# An antibody Fv against the enterocin A immunity protein

The starting design was an antibody Fv set against a helical surface of the enterocin A immunity protein from Clostridium. All structures and binding changes described here were computed, not measured.

Target: MDNNNVSINMKTIEKIINELKEIQNLTPEDAVKYRVNNLIEILAEVTNFNSEESIEDIIYLKMKEAMSKNPDLHVKLYMLYRGLNDGKISKEEAKEMYQNYVQMYPFDSMIY

Starting design: VH: QVQLVQSGAEVKKPGSSVKVSCKASGGSFRNKAVSWVRQAPGQGLEWMGGILPIFRFTNYAQKFQGRVTITADESSAYMELSSLRSEDTAVYYCATGIGIGFRSALKYWGQGTLVTVSS VL: DIQMTQSPSTLSASVGDRVTITCRASQNVDNYLAWYQQKPGKAPNLLIYKASTLLTGVPSRFSGSGSGTEFTLTISSLQPDDLATYYCQQSDQLSTFGQGTKVEVK

A model of the two together, with the target as the first chain:
Amino acid sequence: MDNNNVSINMKTIEKIINELKEIQNLTPEDAVKYRVNNLIEILAEVTNFNSEESIEDIIYLKMKEAMSKNPDLHVKLYMLYRGLNDGKISKEEAKEMYQNYVQMYPFDSMIY
Amino acid sequence: QVQLVQSGAEVKKPGSSVKVSCKASGGSFRNKAVSWVRQAPGQGLEWMGGILPIFRFTNYAQKFQGRVTITADESSAYMELSSLRSEDTAVYYCATGIGIGFRSALKYWGQGTLVTVSS
Amino acid sequence: DIQMTQSPSTLSASVGDRVTITCRASQNVDNYLAWYQQKPGKAPNLLIYKASTLLTGVPSRFSGSGSGTEFTLTISSLQPDDLATYYCQQSDQLSTFGQGTKVEVK
């Protein structure tokens, strides 16, 4: 798979957004608004590639998968998710605990 | 998961304004649009407009252009409707998409905010 | 703004019947079409997005088809829990809901 990506500064993206807002404000034309919105959608996707998946989302997805595959892991991840959302566990602590739990409670103790 | 919590019911006089809030608990909106949809008693759903909070970029339905203002920060969105009339009596919902941007279907809905406009 | 027209406005059917609801757009909206179910006093629930993708957790008796300007929601075997009003929504250019289809069980 070819990687043909470039890095774009968020300030440059903000400048582009501001220009698109100005264009939309200059005219009521539906065709122009549609094109501006197409560009906004593209920029939204580009900035999403710059984000890391949150530890909350990682835990939640794994917790749901574990419900049927390893109930002991499910329980541990459920308690971790609640502690994180209640503010009792920091994000750094949650990352460490997550890694330890998935290592201790693998999905398949059977041969792959 | 994202939960959307809206501000409480309001009773308003004609000619005034109302501002309804919508908070994403357990996260931020990020690249998801926040839409405002209203429903008058016994009537259908009516899209009013939306915002993409990461860019503070807004879209408005033509019917509401000039009367509605939608704003947001990372985890809260606001809809203000001015020059209220009795026809604006409705439940006002905020909703966010299942995915990125304005084209995404609305999976997450707030509980709704009843706004009653009466003399 | 794009207009969305649903038919029928009201539909009565027996449990077990196949139910079909149609939504027509005034312009091409590609597949940016969603279907929602709403029960009285509740917020709408997403059923189908991208015209035909069933949301995880929605019963498999629900299906969607179509593209461009004509779209169909099908309930293969109506259940009592399906008593609700159904809405289509285009989101290709701004957003527009259809006027709704109330489904009643005989």
């Amino acid at each position: 798979m070819d990687n043909n990506n470039v890095s774009i500064n968020m300030k440059t993206i903000e400048k582009i957004i501001n220009e698109l807002k100005e264009i939309q404000n200059l005219t009521p034309e539906d065709a122009v608004k549609y094109r501006v919105n197409n560009l906004i959608e593209i920029l939204a996707e580009v900035t999403n590639f710059n984000s890391e998946e949150s530890i909350e989302d990682i835990i939640y997805l794994k917790m749901k998968e574990a419900m049927s595959k390893n109930p002991d892991l499910h329980v541990k991840l459920y308690m971790l998710y609640r502690g994180l959302n209640d503010g009792k566990i920091s994000k750094e602590e949650a990352k460490e605990m997550y890694q330890n739990y998935v290592q201790m409670y693998p999905f398949d103790s059977m041969i792959y | 998961q994202v939960q959307l919590v809206q501000s409480g019911a309001e009773v308003k006089k004609p000619g005034s304004s109302v501002k309804v809030s919508c908070k994403a608990s357990g996260g931020s909106f990020r690249n998801k649009a926040v839409s405002w949809v209203r429903q008058a008693p016994g009537q259908g759903l009516e899209w009013m407009g939306g915002i993409l909070p990461i860019f503070r970029f807004t879209n408005y339905a033509q019917k509401f252009q000039g009367r509605v203002t939608i704003t947001a920060d990372e985890s809260s969105a606001y809809m203000e409707l001015s020059s209220l009339r009795s026809e604006d009596t409705a439940v006002y919902y905020c909703a966010t998409g299942i995915g990125i941007g304005f084209r995404s279907a609305l999976k997450y809905w707030g509980q709704g905010t009843l706004v009653t406009v009466s003399s | 703004d794009i207009q969305m027209t649903q038919s029928p406005s009201t539909l009565s059917a027996s449990v077990g019947d196949r139910v079909t609801i149609t939504c027509r757009a005034s312009q091409n909206v590609d597949n940016y079409l969603a279907w929602y179910q709403q029960k009285p006093g509740k917020a709408p629930n997403l059923l189908i997005y991208k015209a035909s993708t069933l949301l995880t957790g929605v019963p498999s008796r629900f299906s969607g088809s179509g593209s461009g300007t004509e779209f169909t929601l099908t309930i293969s075997s109506l259940q009592p829990d399906d008593l609700a009003t159904y809405y289509c929504q285009q989101s290709d250019q701004l957003s527009t809901f259809g006027q709704g289809t109330k489904v009643e069980v005989k």

Binder residues are marked HC (heavy chain) or LC (light chain) and numbered sequentially along each chain.

In CDR-H2, HC Phe55 and Phe57 covered a largely hydrophobic patch on the target. CDR-H3 lay along target Asn38 to Asn48, CDR-H1 reached target Ser51, and CDR-L3 met target Tyr34. Each design was compared with its parent, the best design up to that point.

## HC F55V, R56G and G101R

HC Phe55 rested against target Ile13, Ile17, Leu43 and Ala44. Its backbone and that of HC Arg56 hydrogen-bonded to target Lys21, while HC Gly101 grazed target Glu41.

According to the prediction, this variant bound far worse than the parent. It could not be placed reliably, but valine plausibly left the hydrophobic patch underfilled.

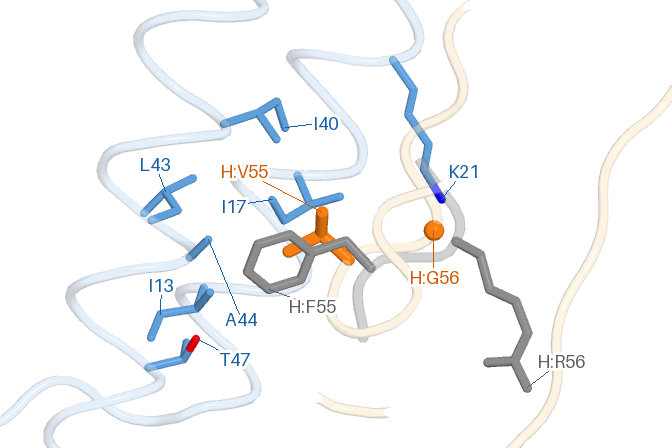
HC F55V and R56G on the parent's pose near target Ile17 and Lys21, with old side chains gray, new ones orange and target residues blue. In every panel, a dashed line is a polar contact in that particular model; the text counts only contacts that most of the models share.

## HC F55H, F57E and F102H

Beside HC Phe55, Phe57 lay against target Lys21, Gln24, Val36 and Ile40. The backbone of HC Phe102 hydrogen-bonded to target Glu41.

The computed result was a large loss relative to the parent, with no dependable pose. Polar groups probably paid a desolvation cost on the nonpolar surface.

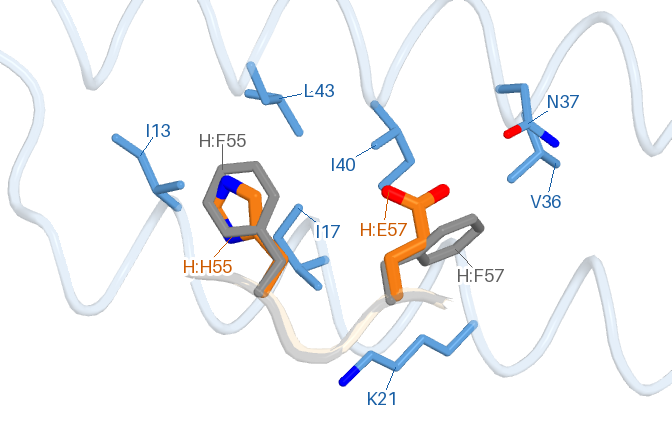
HC F55H and F57E on the parent's pose near target Ile17, Val36 and Ile40.

## HC F55W, F57W and T58Q

Both phenylalanines on the hydrophobic patch were enlarged, and HC Thr58, which brushed target Gln24, became glutamine.

The model estimated that these mutations greatly diminished binding, and it found no convincing placement. The indole rings may have been too bulky.

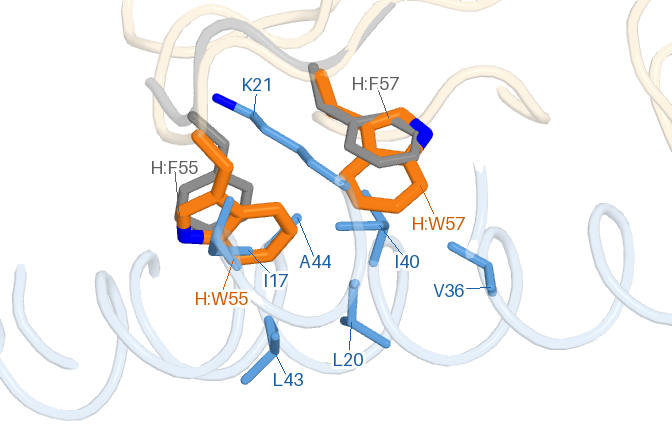
HC F55W and F57W on the parent's pose near target Ile17, Ile40 and Leu43.

## HC N31S, L52I and F57V

HC Asn31 hydrogen-bonded to the backbone of target Ala44 and leaned on target Asn48. HC Leu52 skimmed target Ile40 and Ala44, near the Phe57 ring.

In the model, the combination seemed highly unfavorable to binding. The pose was uncertain, though the shorter serine and valine may have fallen short of their partners.

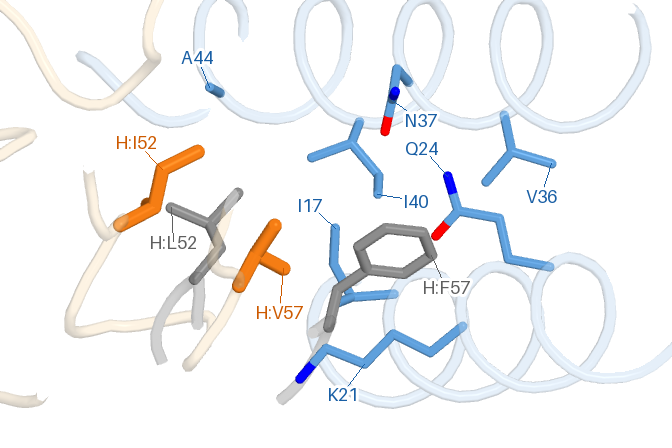
HC F57V and L52I near target Val36, Ile40 and Ala44.

## HC F55K and I100L, LC D92E

HC Phe55 occupied the hydrophobic patch, HC Ile100 touched target Ala44, Glu45 and Asn48, and LC Asp92 hydrogen-bonded to target Tyr34.

The predicted verdict was sharply reduced binding, without a trustworthy pose. A lysine charge among aliphatic side chains was the likeliest liability.

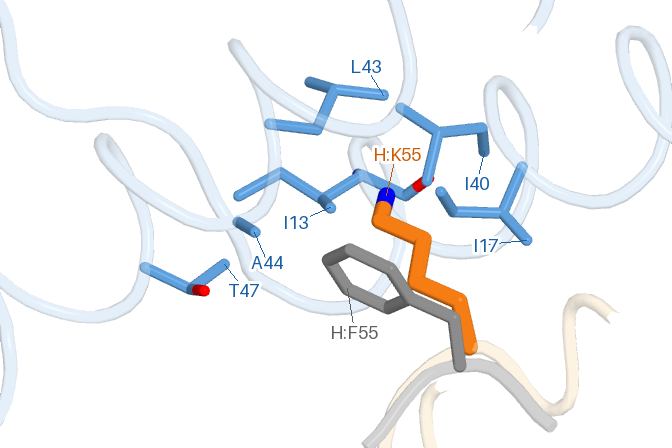
HC F55K on the parent's pose near target Ile13, Ile17 and Leu43.

## HC I100T, LC D92L and Q93Y

HC Ile100 presented only hydrocarbon to target Glu45 and Asn48. LC Asp92 and Gln93 both contacted target Tyr34.

According to the prediction, this variant bound better, and it became the parent. HC Thr100 hydrogen-bonded to target Glu45. LC Leu92 gave up the hydrogen bond but stayed against target Tyr34, and LC Tyr93 spread across target Lys33, Tyr34 and Asn37. A hydroxyl suited to the carboxylate and a broader ring contact could both have helped.

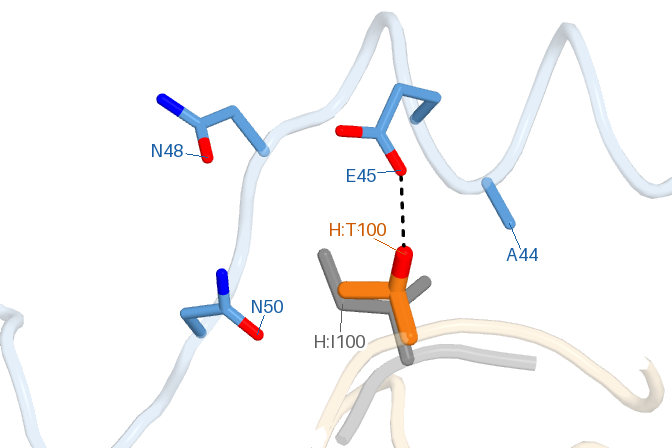
HC I100T near target Ala44, Glu45 and Asn48.

## HC R30K, LC L92I and Y93I

HC Arg30 hydrogen-bonded to target Ser51, while LC Leu92 and Tyr93 lay against target Tyr34.

The computed result was a loss relative to the parent. HC Lys30 held no lasting contact, and both LC isoleucines reached only target Tyr34. The Fv shifted, forming a hydrogen bond from HC Asn59 to target Gln24 but breaking one from the HC Arg103 backbone to target Glu41. Lysine and isoleucine apparently lacked the reach of the guanidinium and the ring.

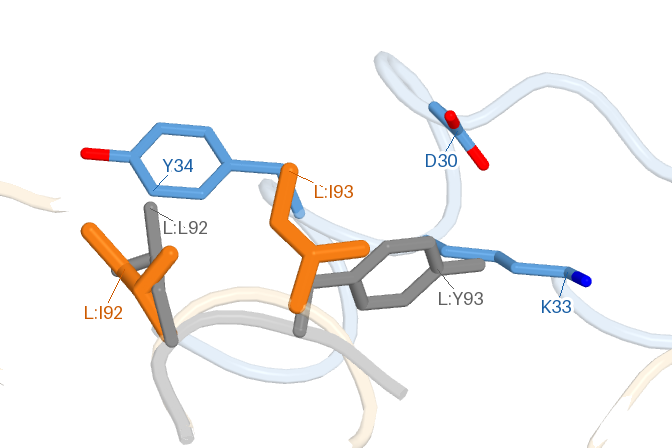
LC Y93I and L92I near target Lys33 and Tyr34, with the parent laid onto the new pose.

## HC R30N and T100L, LC Y93Q

HC Arg30 and Thr100 hydrogen-bonded to target Ser51 and Glu45, respectively, and LC Tyr93 spanned target Lys33, Tyr34 and Asn37.

The model estimated that these mutations greatly diminished binding. In an altered pose, HC Asn30 lost touch with the target, HC Leu100 met target Ala44 and Asn48, and LC Gln93 retained only target Tyr34. Nonpolar contact seemingly could not replace the forfeited hydrogen bonds and ring.

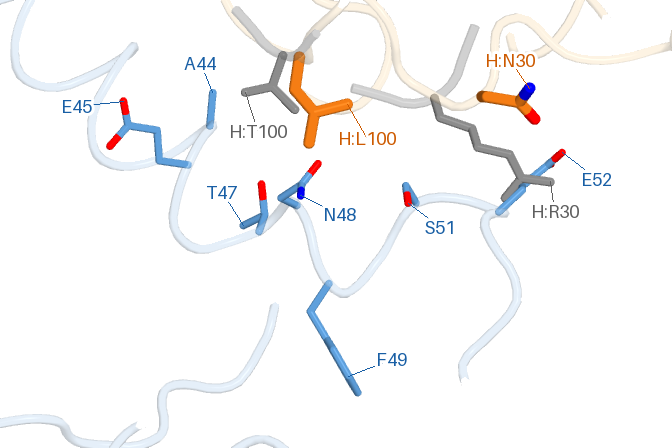
HC T100L and R30N near target Glu45, Asn48 and Ser51.

## HC N31D, I54M and G101K

In this parent, HC Asn31 lightly touched target Ala44, Thr47 and Asn48. HC Ile54 rested on target Met10, and HC Gly101 grazed target Glu41 and Ala44.

The combination seemed highly unfavorable to modelled binding. HC Lys101 formed a salt bridge with target Glu45, but HC Asp31 disengaged and HC Met54 only brushed target Thr47. The pose moved, separating HC Phe55 from target Ile13 and breaking the HC Thr100 hydrogen bond. The salt bridge may have come at the expense of the wider fit.

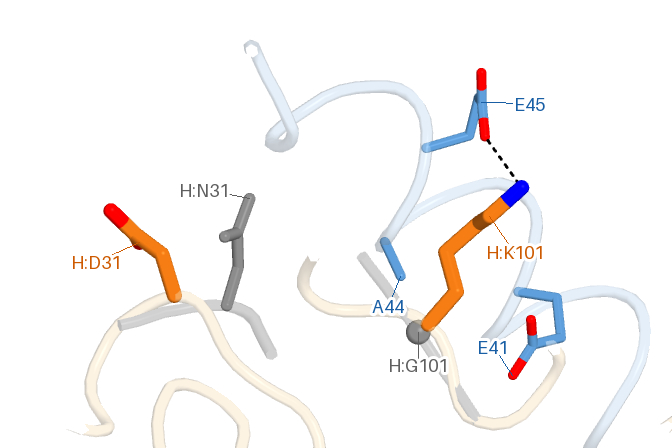
HC N31D and G101K with target Glu41, Ala44 and Glu45, the parent laid onto the new pose.

## HC F55N, G99L and F102L

HC Phe55 filled its patch, now including target Thr47. HC Gly99 had no regular partner, and the HC Phe102 backbone bonded to target Glu41.

The predicted verdict was much reduced binding, with the pose unresolved. Asparagine was probably too small and polar for the patch, and replacing glycine may have strained CDR-H3.

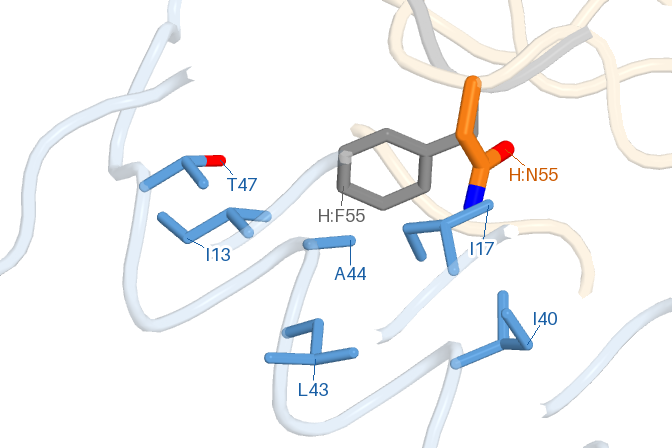
HC F55N on the parent's pose near target Ile13, Ile17 and Leu43.

## HC G101F, F102L and R103N

These CDR-H3 residues all bordered target Glu41, and HC Arg103 also hydrogen-bonded to target Asn38.

According to the prediction, this variant bound far worse than the parent. No reliable pose emerged, but a ring replacing glycine could have crowded the helix, and asparagine lacked arginine's length.

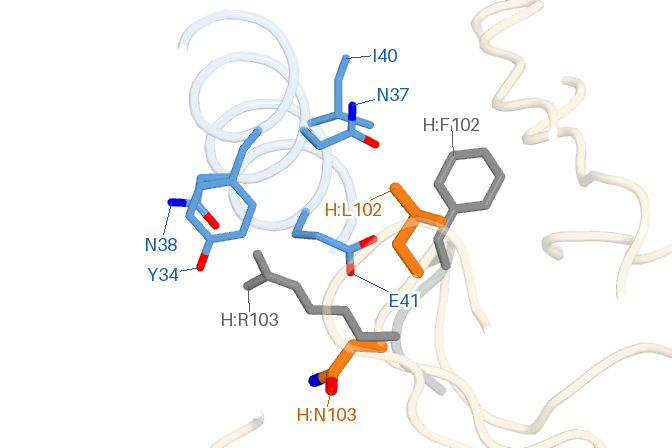
HC R103N and F102L on the parent's pose near target Asn38 and Glu41.

## HC N59T and R103K, LC Y93R

HC Asn59 and Arg103 hydrogen-bonded to target Asn37 and Asn38, respectively. LC Tyr93 lay nearby, against target Lys33, Tyr34 and Asn37.

The computed result was a large loss, and the placement was doubtful. The hydrogen bonds may have needed their original geometry, and LC Arg93 could have repelled target Lys33.

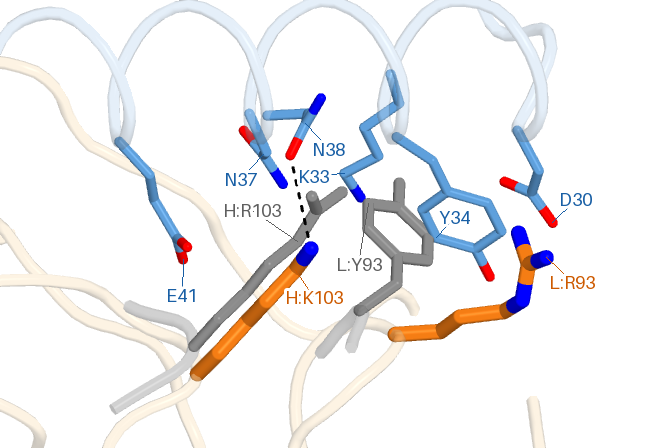
HC R103K and LC Y93R near target Lys33, Tyr34 and Asn38.

## HC R56D and Y108F, LC Y93F

HC Arg56 bonded to target Lys21 through its backbone, HC Tyr108 made no persistent target contact, and LC Tyr93 covered target Lys33, Tyr34 and Asn37.

The model estimated that these mutations boosted binding, and the design became the parent. HC Asp56 kept the backbone bond, HC Phe108 stayed out of contact, and LC Phe93 added target Asp30 to the ring's partners. The tyrosine hydroxyl thus appeared dispensable. Aspartate may also have suited the charge of target Lys21, although no salt bridge appeared.

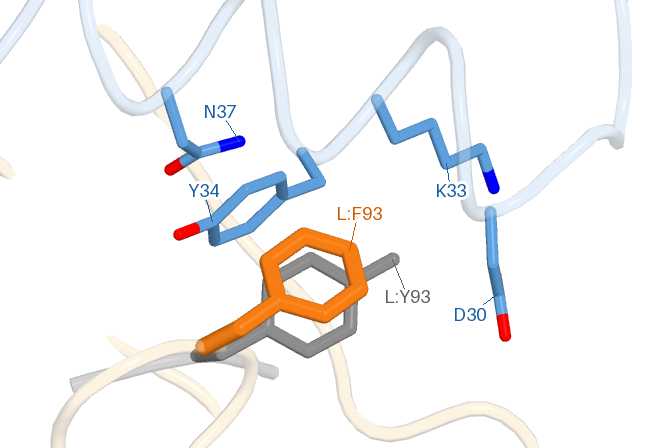
LC Y93F near target Asp30, Lys33, Tyr34 and Asn37.

## HC F55L and F102W, LC F93V

HC Phe55 held the hydrophobic patch, HC Phe102 touched target Ile40 and bonded to Glu41, and LC Phe93 stretched from target Asp30 to Asn37.

In the model, the combination seemed highly unfavorable to binding. HC Leu55 gained target Ile40 but lost Ile13 and the bond to Lys21. HC Trp102 kept only its backbone bond, and LC Val93 only target Asp30 and Tyr34. New hydrogen bonds to target Gln24 and Asp30 did not compensate, suggesting that side-chain shape mattered beyond hydrophobicity.

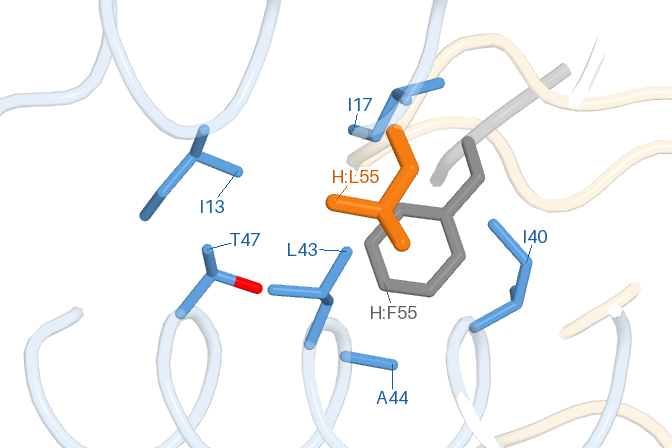
HC F55L near target Ile13, Ile17, Ile40 and Leu43.

## HC I54A and F102H, LC L92M

HC Ile54 contacted target Met10 and Leu61, HC Phe102 lay on target Ile40, and LC Leu92 met target Tyr34.

The predicted verdict was greatly reduced binding. HC Ala54 lost contact, HC His102 traded target Ile40 for Asn37 and Glu41, and LC Met92 stayed on target Tyr34. As the Fv moved, HC Phe55 left target Ile13 and HC Asn31 left target Ala44 and Asn48. Weakened hydrophobic anchoring probably allowed the slip.

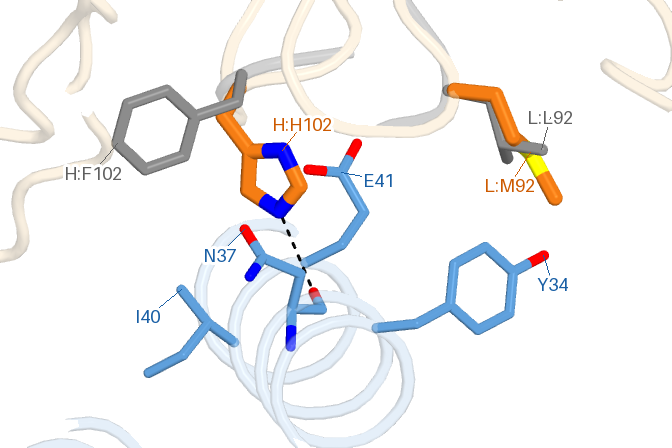
HC F102H and LC L92M near target Tyr34, Asn37 and Ile40, with the parent laid onto the new pose.

## What the predictions favor

The best design carried HC R56D, I100T and Y108F with LC D92L and Q93F. It was predicted to bind far better than the start, with moderate confidence in its interface.

Final design: VH: QVQLVQSGAEVKKPGSSVKVSCKASGGSFRNKAVSWVRQAPGQGLEWMGGILPIFDFTNYAQKFQGRVTITADESSAYMELSSLRSEDTAVYYCATGIGTGFRSALKFWGQGTLVTVSS VL: DIQMTQSPSTLSASVGDRVTITCRASQNVDNYLAWYQQKPGKAPNLLIYKASTLLTGVPSRFSGSGSGTEFTLTISSLQPDDLATYYCQQSLFLSTFGQGTKVEVK

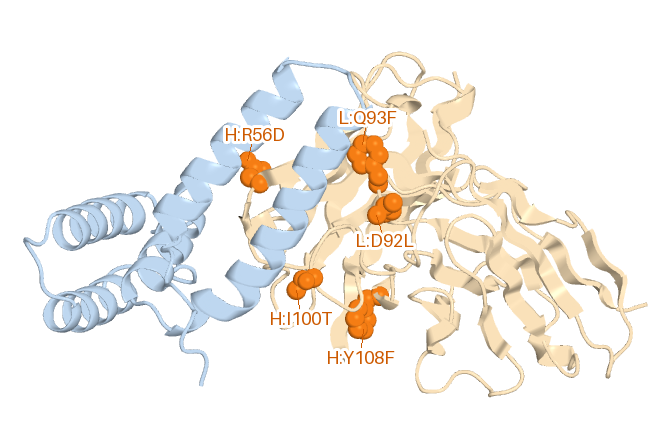
The final complex, with the target pale blue, the binder pale orange and side chains differing from the start as orange spheres.

No mutation was tested alone, so individual preferences remain inferences. The predictions favor phenylalanine at HC 55, 57 and 102 over the target surface formed by Ile13, Ile17, Val36, Ile40 and Leu43, with HC Ile54 extending to target Met10 and Leu61. They also favor an aromatic ring at LC 93 and leucine at LC 92 against target Tyr34.

Around this core, they favor hydrogen bonds from HC Arg30 to target Ser51, HC Asn31 to target Ala44, HC Asn59 to target Asn37, HC Thr100 to target Glu45 and HC Arg103 to target Asn38. HC 56 bonds through its backbone and accepts aspartate.

The changes to avoid are those that accompanied predicted losses: polar, smaller or bulkier replacements for the HC phenylalanines, large side chains at HC Gly101, and removal of the LC 93 ring.